The target is the phosphate-specific transport system accessory protein PhoU from Deinococcaceae.

Target sequence: MRDQLEHSIQDIKAGFLRMLSINLEQLTLVQKGLITKNFHHLSEHAKKLDMEVDQLEHDLETMCLTAIALHQPVAGDLRFIVLVLKSLTDAERIGDYAVHVATDLEQVAGTITSGFYSDIQPLVSKLTEMMETLAYGFAEKSLRSVKDLQEMDLEVDAFYEQLQRSTLTRIMEDLRMTSSALKLTRLARSFERLGDHMVNISERIYYWITGKAFDKALSQNH

Starting binder sequence: MRLRFVLVILRNINDPAAEEFLEELEKSAGDDDAALEKLARFADAQVRKFESSDDDDDDDDDDGDERKTILFRYKVLLAVIRAFLV

The predicted pose of the binder on its target:
């Protein structure tokens, strides 16, 4: 009984880590496209990875519900299964937004100035770092990783705000850039949404570790 | 499929030792579990190496920050591999 629950917990843990690893691969795909300025088949690759995320979401939901029905977990084990069950939607959304980003980048390829690439690259780099931090925090039950991810989200917000100001400046310098700038602003919004979903997962990791709900205002004041 | 995800993390480390290990791993024909075991031993060795020299290199220069980033990425790699091997 207890050994079977522990086996189920480890299988669910490995499955969710695989899901987060696909999300990391999706972000790495986007990052590589930006660095090389090669967006050929980018959306096709992102969609293929997102299909894997969708399948894992279904399989992990079944695994979580089966573990609850068969083993009736309590305390920390229940908090873990609930963490994964609730976070499946966030990881699926990360996959969806990665497809949107890849699609938008592919559509604007060749019309983006080098300045917009340099505005977007720090945002993608920070999101990739956030995804790595999230995976580690989950794998190792790291409270430090949760707090670090909250700080990285503030940096994402700052990069997004800087992109908005940079976009206005470019439009004022050359009105022909307005259409491209607006598409890049929409793209940056998708990245900001990606960060929000990672923060949601990190807050559930906090609850799993501590048994207490995460208080963003209290954490940032410490 | 597990190996693919681990190799993404390995490539992101940006350390010459990781690049060299990746080349050695690609030369060896074997199953995914054997490759993951080799990667776990490599990652563990790198974490121990970077942690053992941390006090001597604990200054405020840019090299110290880059070393901390590389150490963390080896820790991410090791954590993910261990979860897959259980």
């Amino acid at each position: 009984m207890r050994d079977q629950l522990e086996h189920s917990i480890q299988d669910i843990k490995a499955g969710f880590l695989r899901m987060l690893s696909i999300n990391l691969e999706q972000l790495t795909l986007v990052q590589k496209g930006l660095i090389t300025k090669n967006f050929h088949h980018l959306s096709e690759h992102a969609k293929k990875l997102d299909m894997e995320v969708d399948q894992l979401e279904h399989d992990l939901e079944t695994m979580c519900l089966t573990a609850i029905a068969l083993h009736q977990p309590v305390a920390g084990d229940l908090r873990f299964i609930v963490l994964v069950l609730k976070s499946l939607t966030d990881a699926e959304r990360i996959g969806d937004y990665a497809v949107h980003v890849a699609t938008d980048l592919e559509q604007v390829a060749g019309t983006i100035t080098s300045g917009f690439y340099s505005d977007i690259q720090p945002l993608v780099s920070k999101l990739t770092e956030m995804m790595e931090t999230l995976a580690y925090g989950f794998a190792e039950k790291s409270l430090r990783s949760v707090k670090d991810l909250q700080e990285m989200d503030l940096e994402v917000d700052a990069f997004y705000e800087q992109l908005q100001r940079s976009t206005l400046t470019r439009i004022m310098e050359d009105l022909r850039m307005t259409s491209s700038a607006l598409k890049l602003t929409r793209l940056a919004r998708s990245f900001e949404r990606l960060g929000d979903h990672m923060v949601n997962i990190s807050e559930r990791i906090y609850y799993w570790i501590t048994g207490k709900a995460f208080d963003k205002a209290l954490s940032q004041n410490h | 499929m597990r190996l693919r995800f681990v190799l993404v993390i390995l490539r992101n480390i940006n350390d010459p030792a990781a690049e060299e290990f990746l080349e050695e791993l690609e030369k060896s024909a074997g199953d995914d579990d054997a490759a993951l075991e080799k990667l776990a031993r490599f990652a563990d060795a790198q974490v121990r190496k970077f942690e053992s020299s941390d006090d001597d290199d604990d200054d405020d220069d840019d090299d110290g920050d880059e070393r901390k980033t590389i150490l963390f990425r080896y820790k991410v790699l090791l954590a993910v591999i261990r979860a897959f091997l259980v």

All structures here are computed, and every binding outcome is judged from those models rather than measured.

Does the binder attach to the target better after the substitution Lys75→Asn?

Prediction: No, it attaches less well. Lys75, on the binder's fourth helix, packs against target Tyr136, whereas the Asn design has no reliably modelled binding position. Lysine's long hydrocarbon stem can lie along an aromatic ring, which short, polar asparagine probably cannot match. The starting design remains the running best.

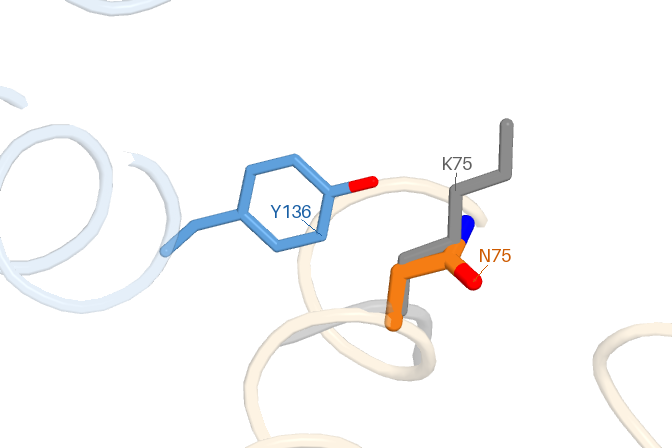
Lys75→Asn beside target Tyr136, with the old side chain in gray, the new one in orange and target residues in blue. Here and below, any dashes link polar atoms that lie close in one sampled model; only those that persist from model to model count as bonds in the text.

Does Arg4→Tyr improve the fit at the interface?

Prediction: No, binding worsens. Arg4, on the binder's first helix, forms salt bridges with target Glu25 and Glu52. Tyrosine brings no positive charge to this acidic pair, a likely reason why the model cannot place the design with confidence. Arg4 stays.

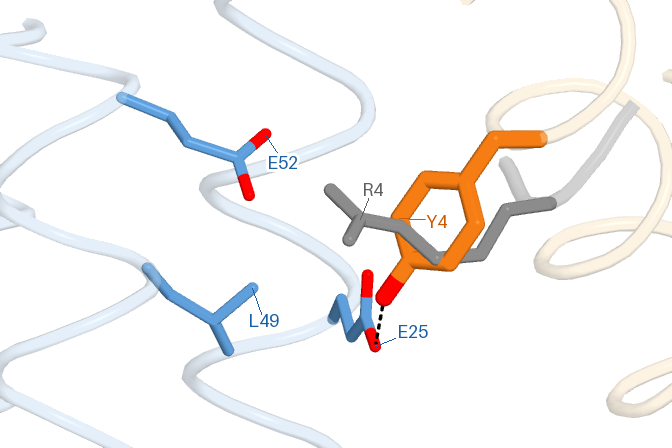
Arg4→Tyr with target Glu25, Leu49 and Glu52.

Would you expect Phe5→Tyr to loosen the binder's hold?

Prediction: No, it tightens it greatly. Phe5, on the first helix, packs against target Arg18, Ser21 and Ile22. Tyrosine keeps the packing on Arg18 and Ile22 and makes a backbone hydrogen bond with Ser21. A ring with a polar tip may suit this partly polar patch better than a purely hydrophobic one. This design becomes the running best.

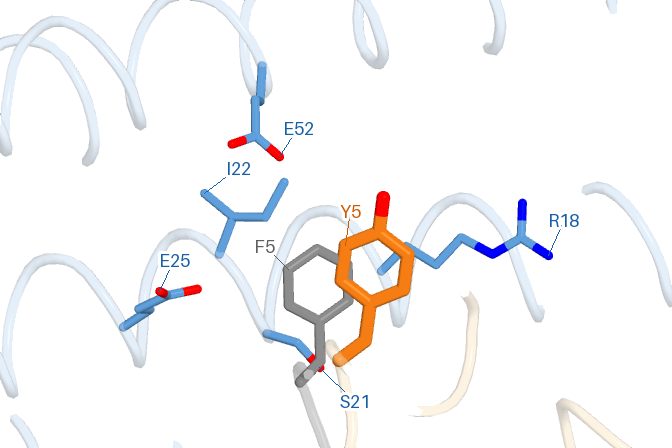
Phe5→Tyr with target Arg18, Ser21, Ile22, Glu25 and Glu52.

How does Arg2→Leu + Arg73→Trp affect affinity for the target?

Prediction: Affinity decreases sharply. Binder Arg2, on the first helix, lies against the like-charged target Arg18, while Arg73, on the fourth, packs on target Glu132 and forms a salt bridge with it. The new design has no dependable bound arrangement. Losing the bridge could outweigh any relief from repulsion, but the two effects cannot be separated here. Neither substitution is kept.

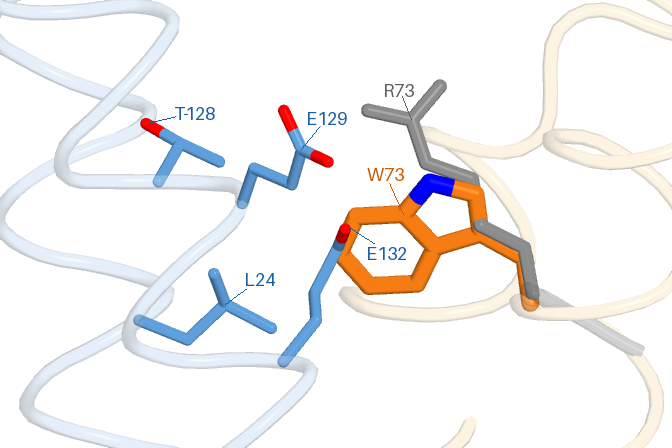
Arg73→Trp, overlaid on the earlier design's pose, with target Leu24, Thr128, Glu129 and Glu132.

What does Arg4→Asn do to the strength of the complex?

Prediction: It weakens it greatly. The binder's placement becomes uncertain once Arg4 no longer bridges target Glu25 and Glu52. Asparagine can form hydrogen bonds, but it is short and neutral. Taken with the tyrosine result, this suggests that polarity alone is not enough and that the site favors a positive charge. The running best is unchanged.

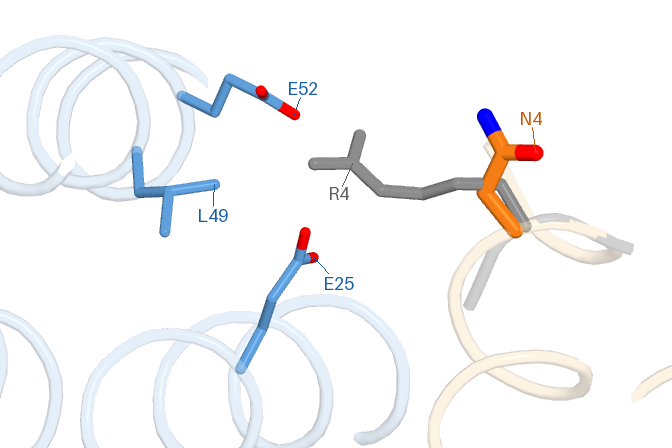
Arg4→Asn, overlaid on the earlier design's pose, with target Glu25, Leu49 and Glu52.

With Arg73→Leu, does the binder attach better than the running best?

Prediction: No, it attaches far less well. Leucine offers a surface for packing but cannot replace the salt bridge between binder Arg73 and target Glu132, and no convincing complex emerges. Since this substitution stands alone, it shows that the position matters in its own right, probably through its charge. Arg73 is retained.

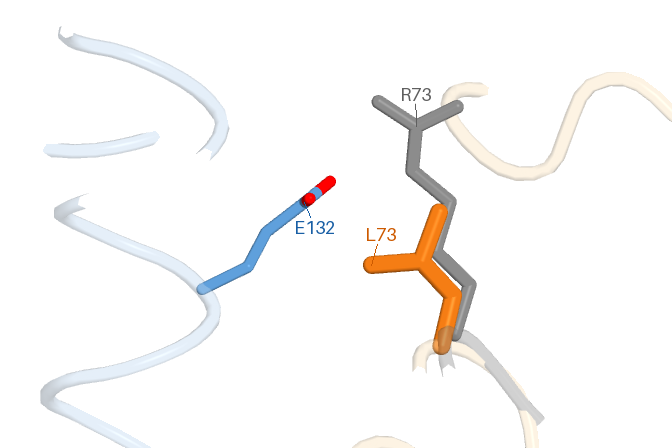
Arg73→Leu, overlaid on the earlier design's pose, with target Glu132.

Does Asn12→Glu make the two surfaces more complementary?

Prediction: No, binding worsens considerably. Asn12, on the binder's first helix, hydrogen-bonds to target Thr28. With glutamate there, the model finds no trustworthy fit. The substitution brings a negative charge near target Glu132, so repulsion is a plausible cause, perhaps along with disruption of the hydrogen bond. It is dropped.

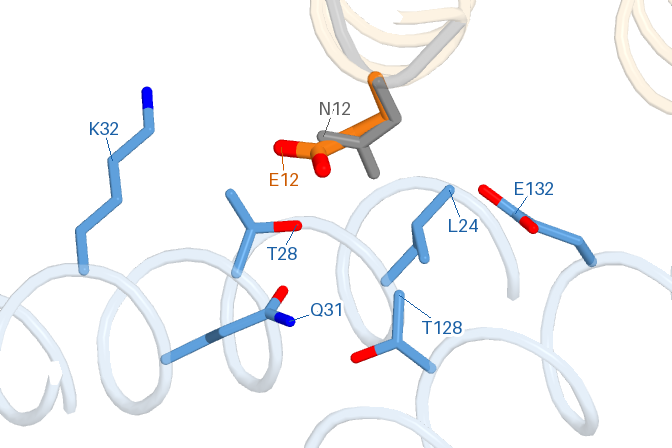
Asn12→Glu, overlaid on the earlier design's pose, with target Leu24, Thr28, Gln31, Lys32, Thr128 and Glu132.

Is Arg4→Lys + Asn12→Gly likely to loosen the hold on the target?

Prediction: Yes, it loosens a great deal. Both the salt bridges to target Glu25 and Glu52 and the hydrogen bond to target Thr28 are at stake, and the resulting complex is too uncertain to read. Lysine keeps the charge but lacks arginine's broad, forked end, while glycine removes a side chain and can destabilize a helix. Either could be responsible, and neither is carried forward.

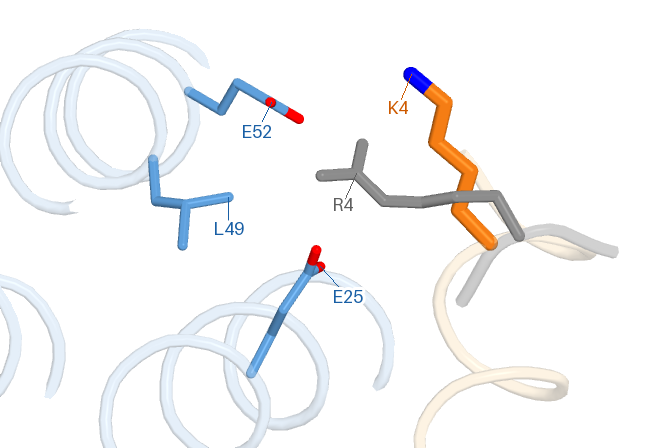
Arg4→Lys, overlaid on the earlier design's pose, with target Glu25, Leu49 and Glu52.

What effect does Val80→Tyr have on affinity?

Prediction: Affinity increases. Val80, on the binder's fourth helix, only grazes target Leu17. Tyrosine packs against target Leu17, Ser21 and Ala135 and hydrogen-bonds to the backbone of Leu17 and Ser21, apparently filling space that valine leaves open.

Elsewhere, binder Tyr5 gains packing on target Ser21, binder Arg2 is no longer close to the like charge of target Arg18, and binder Phe84 loses its packing on target Leu17. This design is the new running best.

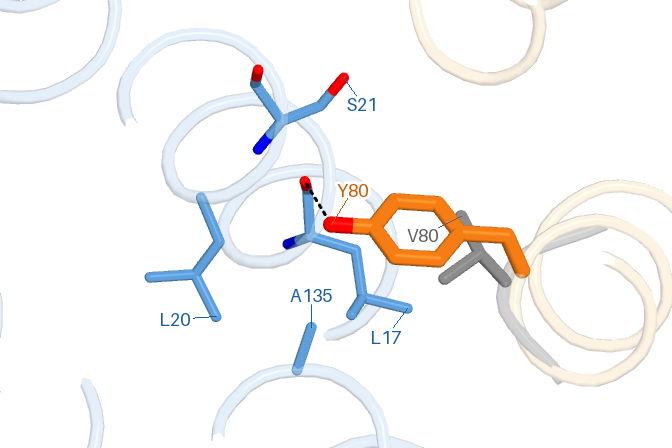
Val80→Tyr with target Leu17, Leu20, Ser21 and Ala135.

How does the strength of the complex respond to Arg2→Asn + Asn12→Arg?

Prediction: The complex strengthens. Binder Arg2 only brushes target Arg18, whereas neutral Asn2 hydrogen-bonds to it. At binder position 12, arginine keeps the hydrogen bond to target Thr28 and adds others to Gln31 and Thr128. It also packs on Leu24 and Thr128 and forms a salt bridge with Glu132.

A long, positive side chain seems well suited to a spot where glutamate fared badly, although the gain belongs to the pair and cannot be assigned to either substitution. Both enter the running best.

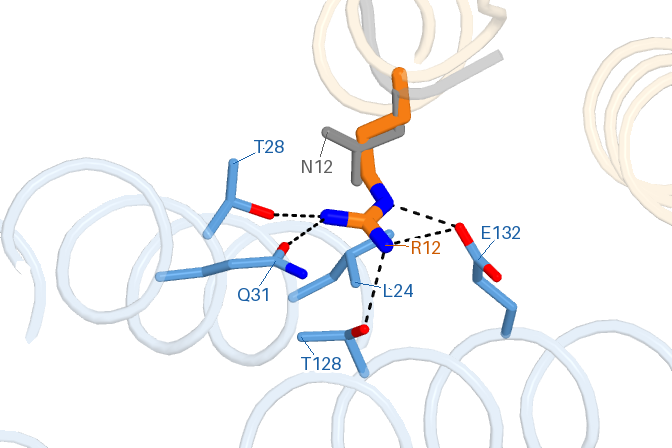
Asn12→Arg with target Leu24, Thr28, Gln31, Thr128 and Glu132.

Does the binder attach any better after Asp56→Gly + Ala83→Val?

Prediction: No, about as before. Position 56, on the binder's third helix, makes no lasting contact with the target as either residue. Ala83, on the fourth helix, skims target Gln10, Lys13, Ala14 and Leu17. Valine packs on the last three and makes a backbone hydrogen bond with Gln10, yet these closer contacts bring no evident benefit. The running best stands.

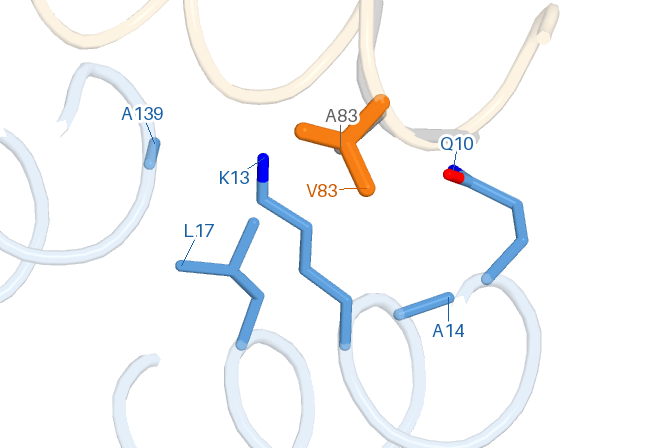
Ala83→Val with target Gln10, Lys13, Ala14, Leu17 and Ala139.

Does Arg73→Lys + Ala83→Trp improve complementarity with the target?

Prediction: No, binding worsens. Binder Lys73 preserves both the packing and the salt bridge with target Glu132. Trp83 goes beyond alanine's light touch, packing on target Lys13, Leu17 and Ala139 and hydrogen-bonding to the Ala139 backbone. Binder Phe84 also regains target Leu17. These contacts do not explain the decline, and neither substitution can be singled out. Both are set aside.

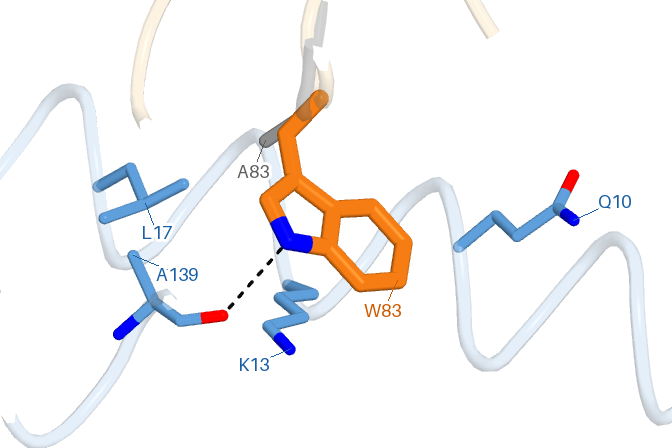
Ala83→Trp with target Gln10, Lys13, Leu17 and Ala139.

Would you expect Ala79→Met to loosen the binder's grip?

Prediction: Yes, it loosens markedly. Ala79, on the binder's fourth helix, packs against target Tyr136 and Glu140, while the methionine design cannot be positioned with any certainty. If even alanine's methyl group reaches the target, the helices probably sit too close here for a longer side chain. Ala79 stays.

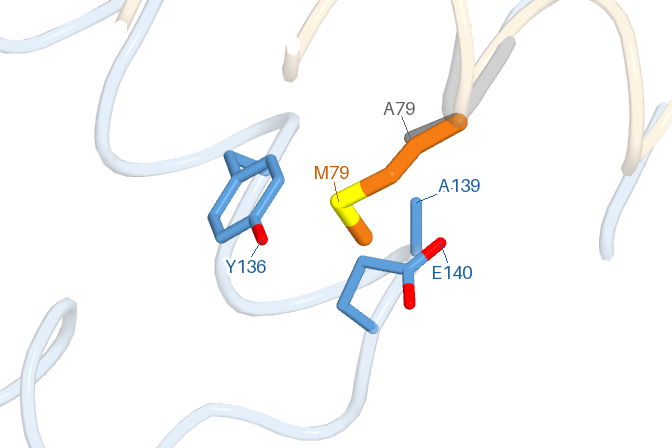
Ala79→Met, overlaid on the earlier design's pose, with target Tyr136, Ala139 and Glu140.

What happens to affinity with Phe72→Val?

Prediction: Affinity decreases. The ring of Phe72, on the binder's fourth helix, rests on target Glu132, Thr133 and Tyr136. Valine makes no persistent contact, presumably because it is too short. Binder Val76 picks up packing on target Glu132 and binder Phe84 on target Leu17, but these do not appear to compensate. The running best keeps Phe72.

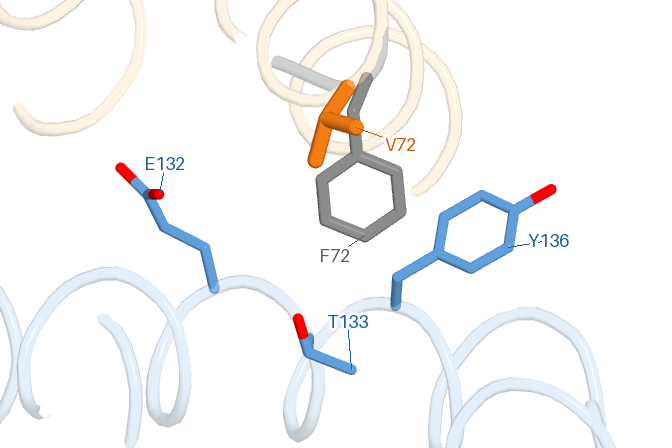
Phe72→Val with target Glu132, Thr133 and Tyr136.

What does Ala83→Val alone do to the strength of the complex?

Prediction: Nothing notable. Valine again turns alanine's glancing contacts into packing on target Lys13, Ala14 and Leu17, with a backbone hydrogen bond to Gln10. The matching outcome suggests that Asp56→Gly was not masking a benefit in the earlier pair. Added contact need not mean tighter predicted binding, and the running best keeps Ala83.

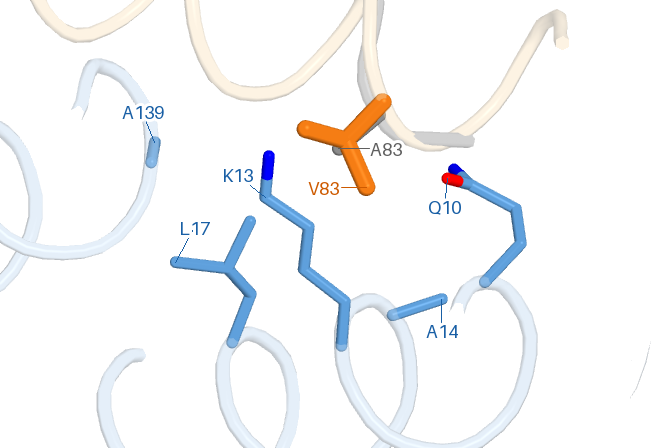
Ala83→Val with target Gln10, Lys13, Ala14, Leu17 and Ala139.

After Tyr80→Val, does the binder attach better than the running best?

Prediction: No, about as before. Valine gives up tyrosine's hydrogen bonds and packing, only skimming target Leu17 and Ser21, while binder Phe84 regains Leu17. Tyrosine helped at this position earlier, so its value seems to depend on the rest of the binder. With Asn2 and Arg12 present, the interface may rely on it less. Tyr80 is retained.

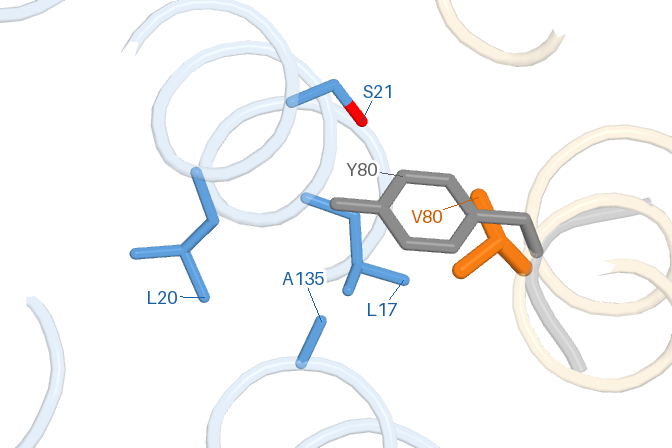
Tyr80→Val with target Leu17, Leu20, Ser21 and Ala135.

The best design overall carries Arg2→Asn + Phe5→Tyr + Asn12→Arg + Val80→Tyr. It is predicted to bind far better than the starting design, and its interface is modelled with confidence.

Final binder sequence: MNLRYVLVILRRINDPAAEEFLEELEKSAGDDDAALEKLARFADAQVRKFESSDDDDDDDDDDGDERKTILFRYKVLLAYIRAFLV

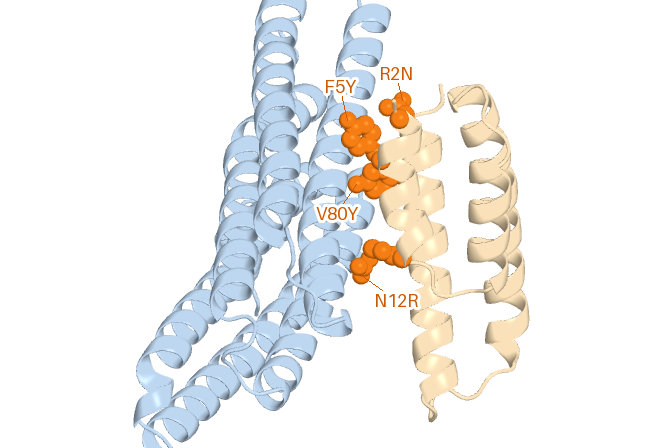
The whole final complex, with the target in pale blue, the binder in pale orange and the side chains that differ from the start as orange spheres.

For this target, the predictions favor a binder whose first and fourth helices present long, positive side chains to the acidic residues. Binder Arg4 pairs with target Glu25 and Glu52, and binder Arg73 with target Glu132. Binder Arg12 also reaches Glu132 and is favored together with Asn2, which hydrogen-bonds to target Arg18.

They also favor aromatic rings at particular sites. Binder Tyr5, against target Arg18, Ser21 and Ile22, gives the largest predicted gain. Binder Tyr80 fits by target Leu17 and Ser21, though it appears dispensable once Asn2 and Arg12 are present. Around target Tyr136, the preferred binder residues are a large ring at 72, a long side chain at 75 and a small one at 79. Binder Val8, Val76 and Phe84 add hydrophobic packing but are never varied.

The predictions disfavor neutral residues at binder positions 4 and 73, a negative charge at 12, shorter side chains at 72 and 75, and extra bulk at 79. Enlarging position 83 adds contacts without a predicted gain. Lysine in place of either Arg4 or Arg73 remains unresolved, since each appears only alongside another substitution in a design predicted to bind less well.